# Side-chain swaps in a minibinder directed at a phosphodiesterase GAF domain

The target was the GAF domain of bovine cGMP-dependent 3',5'-cyclic phosphodiesterase. The site lay mainly on helices near the two ends of its sequence, where aliphatic and aromatic side chains mixed with charged ones.

Target sequence: DASSLQLKVLQYLQQETQASRCCLLLVSEDNLQLSCKVIGDKVLEEEISFPLTTGRLGQVVEDKKSIQLKDLTSEDMQQLQSMLGCEVQAMLCVPVISRATDQVVALACAFNKLGGDLFTDQDEHVIQHCFHYTSTVL

Starting 70-residue minibinder: PSKSEIKKETVRDALKIIDRMFERRRRARSAEERERIREMIRILASGALEMWAEDESDKERLRAALARLN

Predicted complex (target, then binder):
């Protein structure tokens, strides 16, 4: 069950990065929408979808570079806070790239590091490393 | 749950997916599909072994899966 594995991987990443929550935002095949089925420790019954905007999240899909909270537009922030149901005080968003197509297939996001710290380069590396091995089952 | 418990559960889920991938590979109709599935198994099993497997039983199952690809 791919959803069960995704849930466990996100739980692992929450522990490794000290994030209060992680999620996986899947990029639709037409590159027009992001959808989320897994947040923190839960598989959602109905996925939450929103349009892939011209904001900073959309730019991650195109330029393949990780971003942090300071890079988000107000629109990005509002969408993420609505999805999470809480205020976002720290964020790291890492593109997950398909080894087969070299296209971004998902955004792996970590939110609200314990202790109020910013996410680090090591946190980014852990997320990238983890999805290097598991992106094939997305 | 503890870090060790999460890793153990993750390995078990990965092994279930790997088992299903072997069944899909057995029923695949083309060499291209079989090779694609073989690579998926190799990547997932290798990753689970590197990142999550701690006890010897899990390691042995993951190594056995990799050996079946040869």
């Amino acid at each position: 069950d791919a959803s069960s594995l995704q849930l466990k991987v996100l739980q692992y990443l929450q522990q490794e990065t000290q994030a209060s929550r992680c999620c996986l935002l899947l990029v639709s095949e037409d590159n027009l929408q992001l959808s989320c089925k897994v947040i923190g420790d839960k598989v959602l019954e109905e996925e939450i979808s929103f349009p892939l905007t011209t904001g900073r999240l959309g730019q991650v899909v195109e330029d393949k570079k990780s971003i942090q909270l300071k890079d988000l537009t107000s629109e990005d922030m509002q969408q993420l806070q609505s999805m999470l149901g809480c205020e976002v005080q720290a964020m790291l968003c890492v593109p997950v790239i398909s080894r087969a197509t070299d296209q971004v297939v998902a955004l792996a996001c970590a939110f609200n590091k314990l202790g109020g710290d910013l996410f680090t380069d090591q946190d980014e590396h852990v997320i990238q490393h983890c999805f290097h091995y598991t992106s094939t089952v997305l | 749950p503890s870090k060790s418990e999460i890793k153990k559960e993750t390995v078990r889920d990965a092994l279930k997916i790997i088992d299903r991938m072997f069944e899909r590979r057995r029923r695949a109709r083309s060499a291209e599909e079989r090779e694609r599935i073989r690579e998926m198994i190799r990547i997932l099993a290798s990753g689970a072994l590197e990142m999550w497997a701690e006890d010897e039983s899990d390691k042995e199952r993951l190594r056995a899966a990799l050996a079946r690809l040869n």

All structures and changes in binding were computational predictions, not measurements. Each candidate was made from the current lead, initially the starting design, and compared with it. Swapped residues always belonged to the binder.

(1) Swapping lysine 3 to asparagine, lysine 7 to valine and glutamate 50 to methionine sharply decreased predicted affinity. In the lead's first helix, Lys3 formed a salt bridge with target Glu16 and Lys7 lay against target Tyr12. In the second, Glu50 hydrogen-bonded to target His129 and Tyr133. Removing these side chains together may have loosened both helices, but the candidate could not be placed reliably on the target.

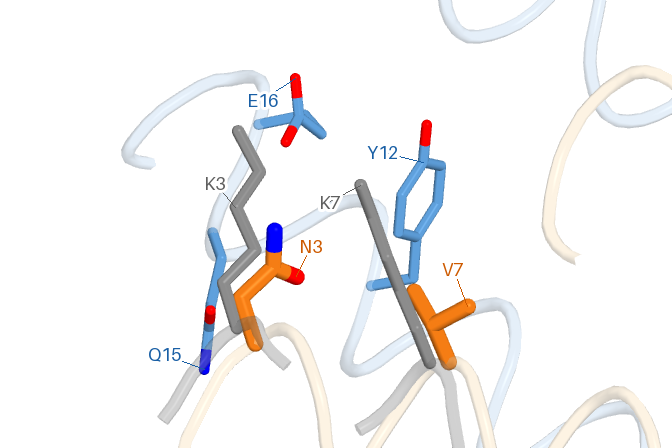
Lysine 3 to asparagine and lysine 7 to valine, with old side chains in gray, new ones in orange, and target Tyr12, Gln15 and Glu16 in blue. Here and below, any dashes link polar atoms that lie close in one sampled model; the discussion ignores those that don't recur across predictions.

(2) Changing serine 2 to asparagine left the ranking about the same. Ser2, in the opening loop, only grazed target Gln15, and Asn2 made no lasting contact, so little seemed to depend on this side chain.

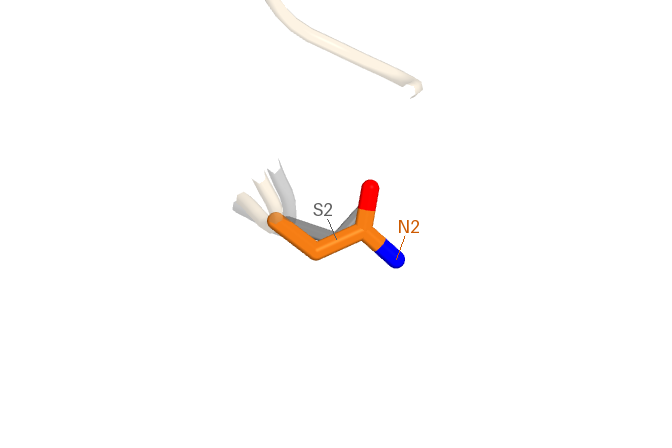
Serine 2 to asparagine, with no target residue near enough to draw.

(3) The candidate with lysine 7 to asparagine, threonine 10 to glutamate, aspartate 13 to histidine and alanine 14 to phenylalanine was predicted to bind far worse. All four lay in the first helix, where Asp13 had hydrogen-bonded to target Ser4 and paired with the positive charge of target Lys8. Losing those bonds, or adding a bulky ring near target Leu5, could have been responsible, but no dependable binding geometry emerged to separate the possibilities.

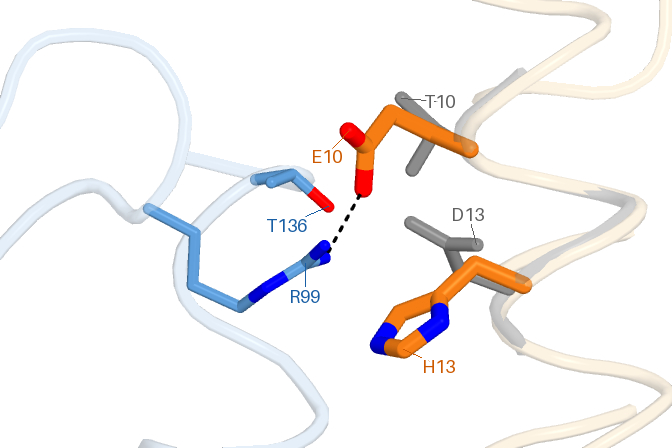
Aspartate 13 to histidine and threonine 10 to glutamate with target Arg99 and Thr136, the old binder superimposed on the new pose.

(4) A single swap, methionine 51 to isoleucine, greatly increased predicted affinity. Met51, on the second helix, had rested against target His129, Cys130 and Tyr133. Ile51 kept these neighbors and also reached target Tyr12, bridging both helices of the site. Its branched, less flexible side chain probably fitted this junction better. Elsewhere, binder Lys3 gained a backbone hydrogen bond to target Gln15. This candidate became the current lead.

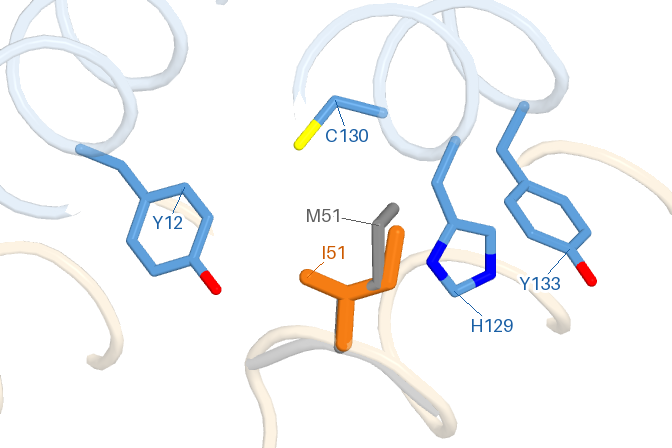
Methionine 51 to isoleucine among target Tyr12, His129, Cys130 and Tyr133.

(5) With lysine 3 to leucine, isoleucine 43 to threonine and isoleucine 51 to leucine, predicted binding was essentially unchanged. Leu3 gave up the salt bridge to target Glu16, Thr43 lost contact with target Arg99, and Leu51 no longer reached target Tyr12. A new salt bridge from binder Glu39 to target Arg99 may have compensated. The swaps were not kept.

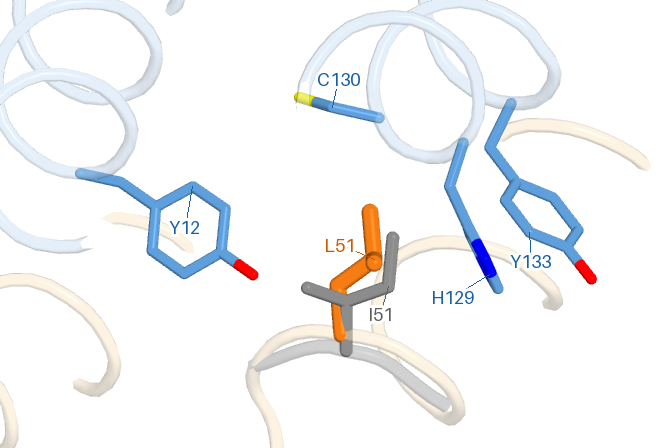
Isoleucine 51 to leucine beside target Tyr12, His129, Cys130 and Tyr133.

(6) Combining threonine 10 to isoleucine, methionine 40 to glutamate, serine 46 to isoleucine and tryptophan 52 to phenylalanine gave a candidate that ranked slightly higher. Where the small polar residues had only brushed the surface, Ile10 settled against target Leu5, Lys8 and Val9, and Ile46 against target Tyr133. However, Glu40 largely withdrew from target Thr136, and the smaller Phe52 lost target Val9 and Thr134. The added nonpolar packing may have narrowly outweighed these losses. All four swaps passed into the current lead.

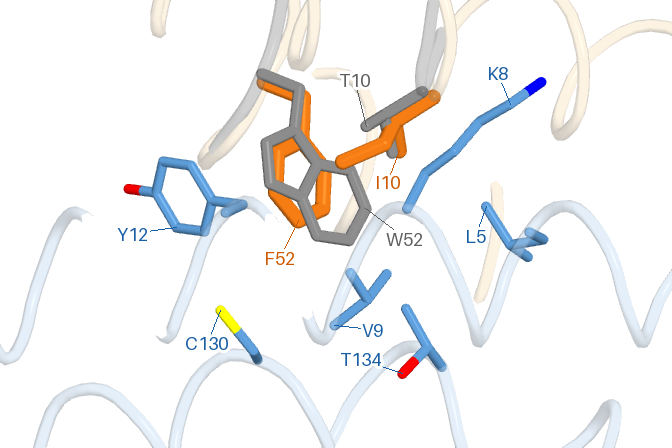
Tryptophan 52 to phenylalanine and threonine 10 to isoleucine with target Leu5, Lys8, Val9, Tyr12, Cys130 and Thr134.

(7) Swapping lysine 3 to leucine, lysine 8 to leucine, isoleucine 10 to serine and isoleucine 51 to leucine was expected to give a much weaker binder. No reliable complex was obtained. Lys3, Ile10 and Ile51 had all engaged the target, whereas the binder's own Lys8 had not, and the former contacts could not single out a cause.

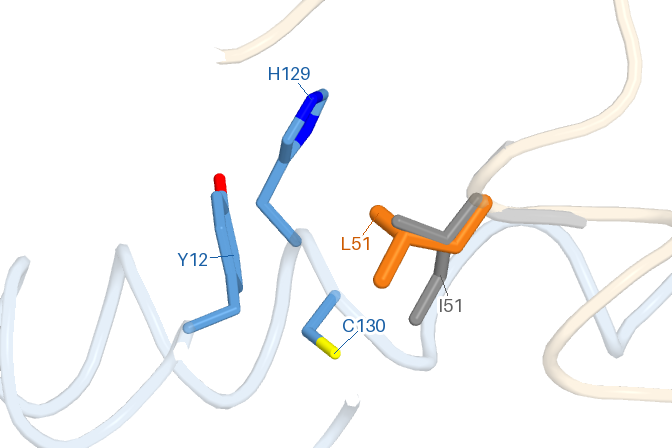
Isoleucine 51 to leucine with target Tyr12, His129 and Cys130, the old binder superimposed on the new pose.

(8) Lysine 3 to leucine, alanine 14 to methionine and phenylalanine 22 to leucine together made no appreciable difference to the ranking. Leu3 lost the pairing with target Glu16 but lay against target Tyr12 and Gln15. Met14 only skimmed target Thr134, and position 22 stayed off the interface. Binder Asp13 lost its hydrogen bond to target Ser4 while binder Arg20 gained a salt bridge to target Asp1, possibly an even trade.

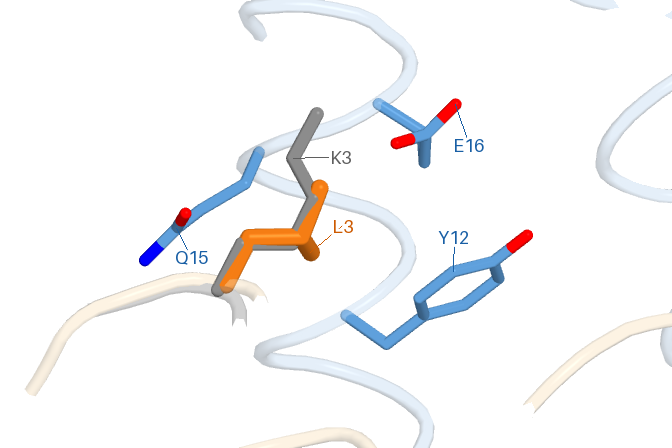
Lysine 3 to leucine near target Tyr12, Gln15 and Glu16.

(9) Predicted affinity decreased steeply with isoleucine 10 to threonine, glutamate 40 to glutamine and isoleucine 51 to methionine. Thr10 made only glancing contact with target Leu5, Lys8 and Val9, and Met51 lost target Tyr12 and Tyr133, although Gln40 gained packing against target Thr136. The result agreed with the advantage of Ile51 in candidate 4, but the other swaps may have contributed.

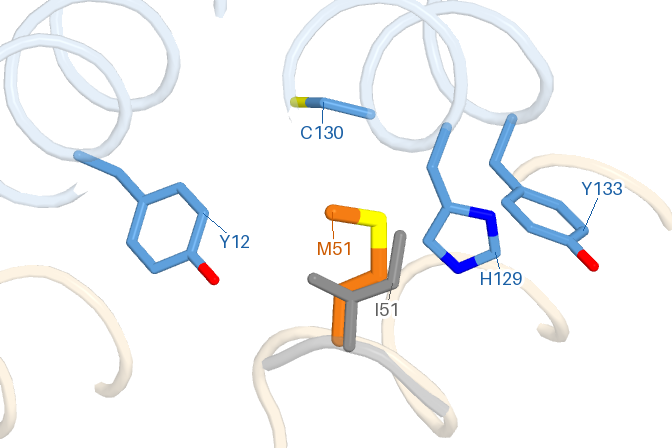
Isoleucine 51 to methionine among target Tyr12, His129, Cys130 and Tyr133.

(10) The candidate with alanine 31 to proline ranked level with the current lead. Proline can disrupt a helix, but it appeared tolerated at this point in the second one, where neither residue made steady contact with the target.

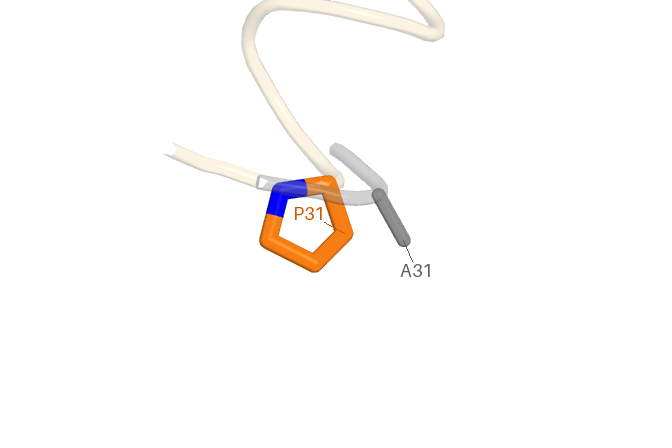
Alanine 31 to proline, with no target residue within drawing range.

(11) With lysine 3 to leucine, glutamate 9 to glycine and isoleucine 43 to threonine, the design was predicted to bind slightly better. Leu3 lay against target Tyr12 and Gln15, and Gly9 surrendered most of the contact with target Lys8. Thr43, which carries a hydroxyl, hydrogen-bonded to target Arg99 while staying against target Tyr133. Binder Asp13 also gained a hydrogen bond to the backbone of target Leu5. These bonds may explain the small gain, though no swap was isolated. This became the current lead.

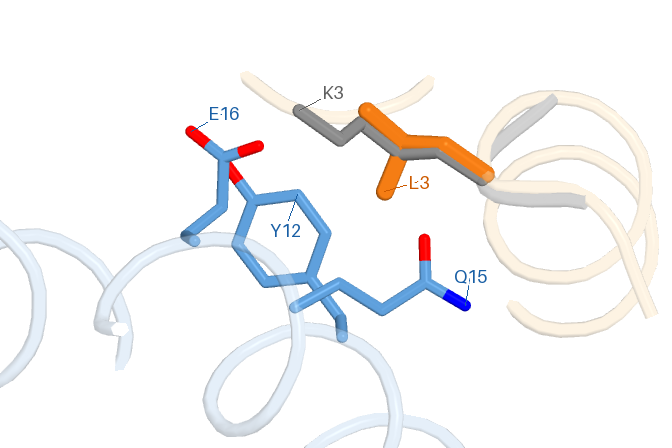
Lysine 3 to leucine alongside target Tyr12, Gln15 and Glu16.

(12) The combination of isoleucine 6 to leucine, lysine 7 to arginine, threonine 43 to isoleucine and isoleucine 46 to serine ranked lower. Leu6 exchanged target Gln15 for target Lys8, and Arg7 added a hydrogen bond to target Tyr12. The cost may have come from the second helix, where Ile43 could not hydrogen-bond to target Arg99, Ser46 scarcely reached target Tyr133, and Ile51 lost target Tyr12.

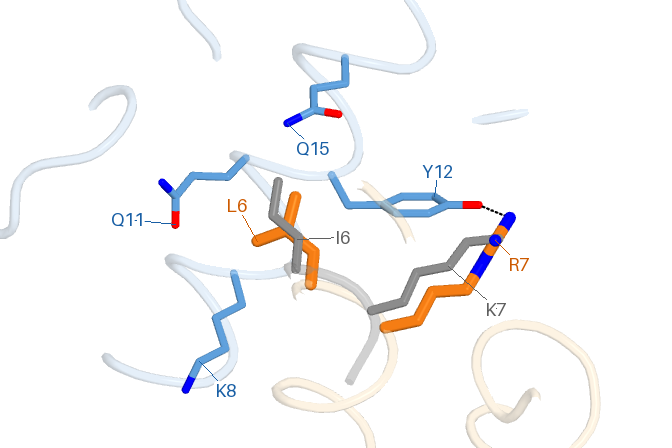
Isoleucine 6 to leucine and lysine 7 to arginine with target Lys8, Gln11, Tyr12 and Gln15.

(13) Predicted affinity held steady after isoleucine 10 to serine, arginine 20 to alanine, isoleucine 51 to leucine and arginine 61 to leucine. Ser10 lost most of its predecessor's packing, Leu51 touched target Tyr12 and Cys130, and neither arginine had made firm target contact. A regained hydrogen bond from binder Glu50 to target His129 may have offset the loss. Leu3, Ser10 and Leu51 were also present in candidate 7, casting suspicion on that candidate's lysine 8 swap, although the designs differed elsewhere too.

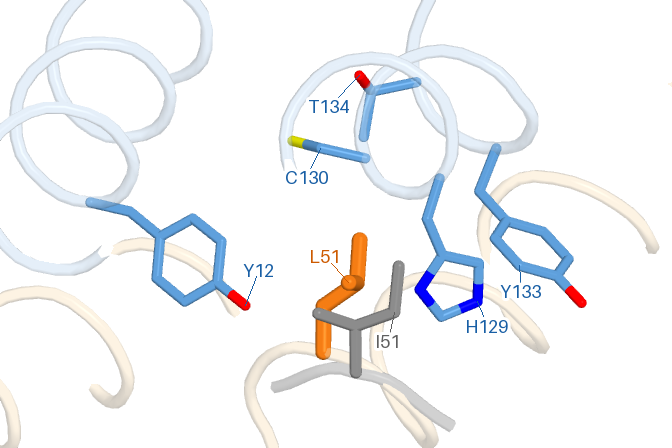
Isoleucine 51 to leucine with target Tyr12, His129, Cys130, Tyr133 and Thr134.

(14) Swapping isoleucine 10 to valine, isoleucine 37 to leucine and isoleucine 46 to glutamate gave a binder of similar expected strength. Val10, also branched and nonpolar, preserved the contacts with target Leu5, Lys8 and Val9. Glu46 still leaned on target Tyr133, perhaps through its methylene groups, and position 37 remained outside the interface.

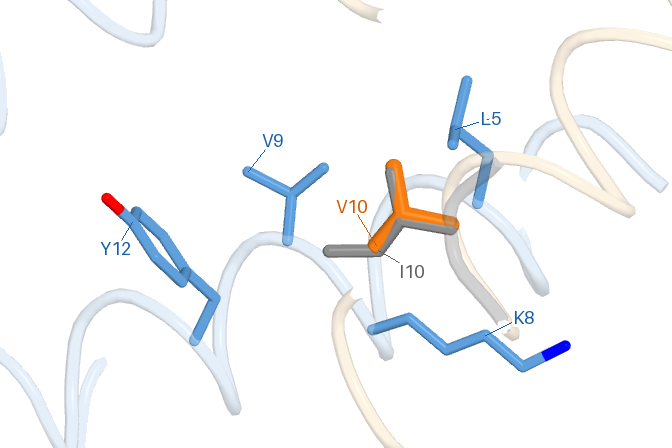
Isoleucine 10 to valine near target Leu5, Lys8, Val9 and Tyr12.

(15) Alanine 14 to methionine, alone, left predicted binding about the same. The longer side chain reached target Leu5, but neighboring binder Asp13 lost its hydrogen bond to that residue's backbone, so the effects may have cancelled.

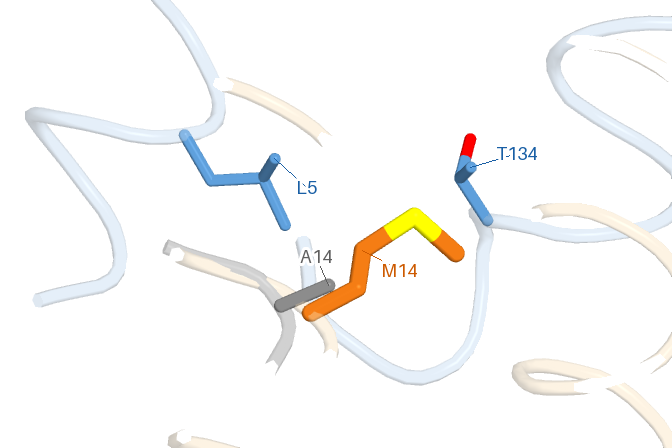
Alanine 14 to methionine with target Leu5 and Thr134.

Candidate 11 was the best design overall, with a confidently modelled interface and far higher predicted affinity than the start. It carried the swaps of candidates 4, 6 and 11: Leu3, Gly9, Ile10, Glu40, Thr43, Ile46, Ile51 and Phe52.

Final sequence: PSLSEIKKGIVRDALKIIDRMFERRRRARSAEERERIREEIRTLAIGALEIFAEDESDKERLRAALARLN

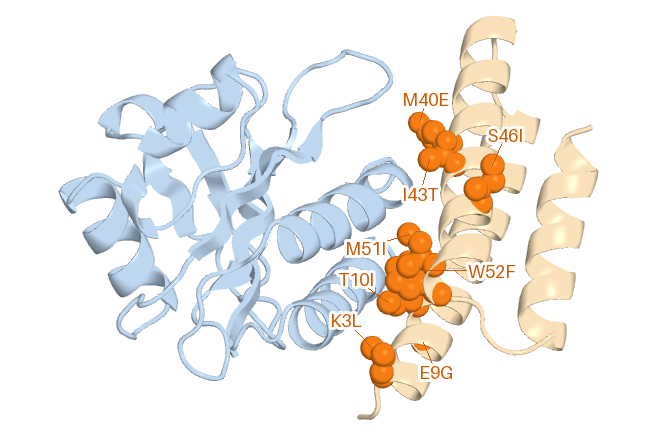
The final complex, with the target in pale blue, the binder in pale orange, and side chains that differ from the start as orange spheres.

The predictions most clearly favored a branched aliphatic residue at binder position 51, between target Tyr12 and His129. Isoleucine far outranked methionine, and leucine was tolerated in some combinations. Binder Leu3, Ile6, Lys7 and Phe52 completed the packing around target Tyr12. Evidence from combined swaps was weaker, but favored isoleucine or valine at position 10 against target Leu5 and Val9, a side chain at 46 long enough to reach target Tyr133, and a hydrogen-bonding threonine at 43 beside target Arg99.

Every lead also kept two acidic residues, Asp13 facing target Ser4 and Lys8, and Glu50 facing target Tyr133. The predictions disfavored combinations that replaced either of these along with binder Lys7, or that restored Met51, while single swaps at the edge of the interface or beyond it offered no gain.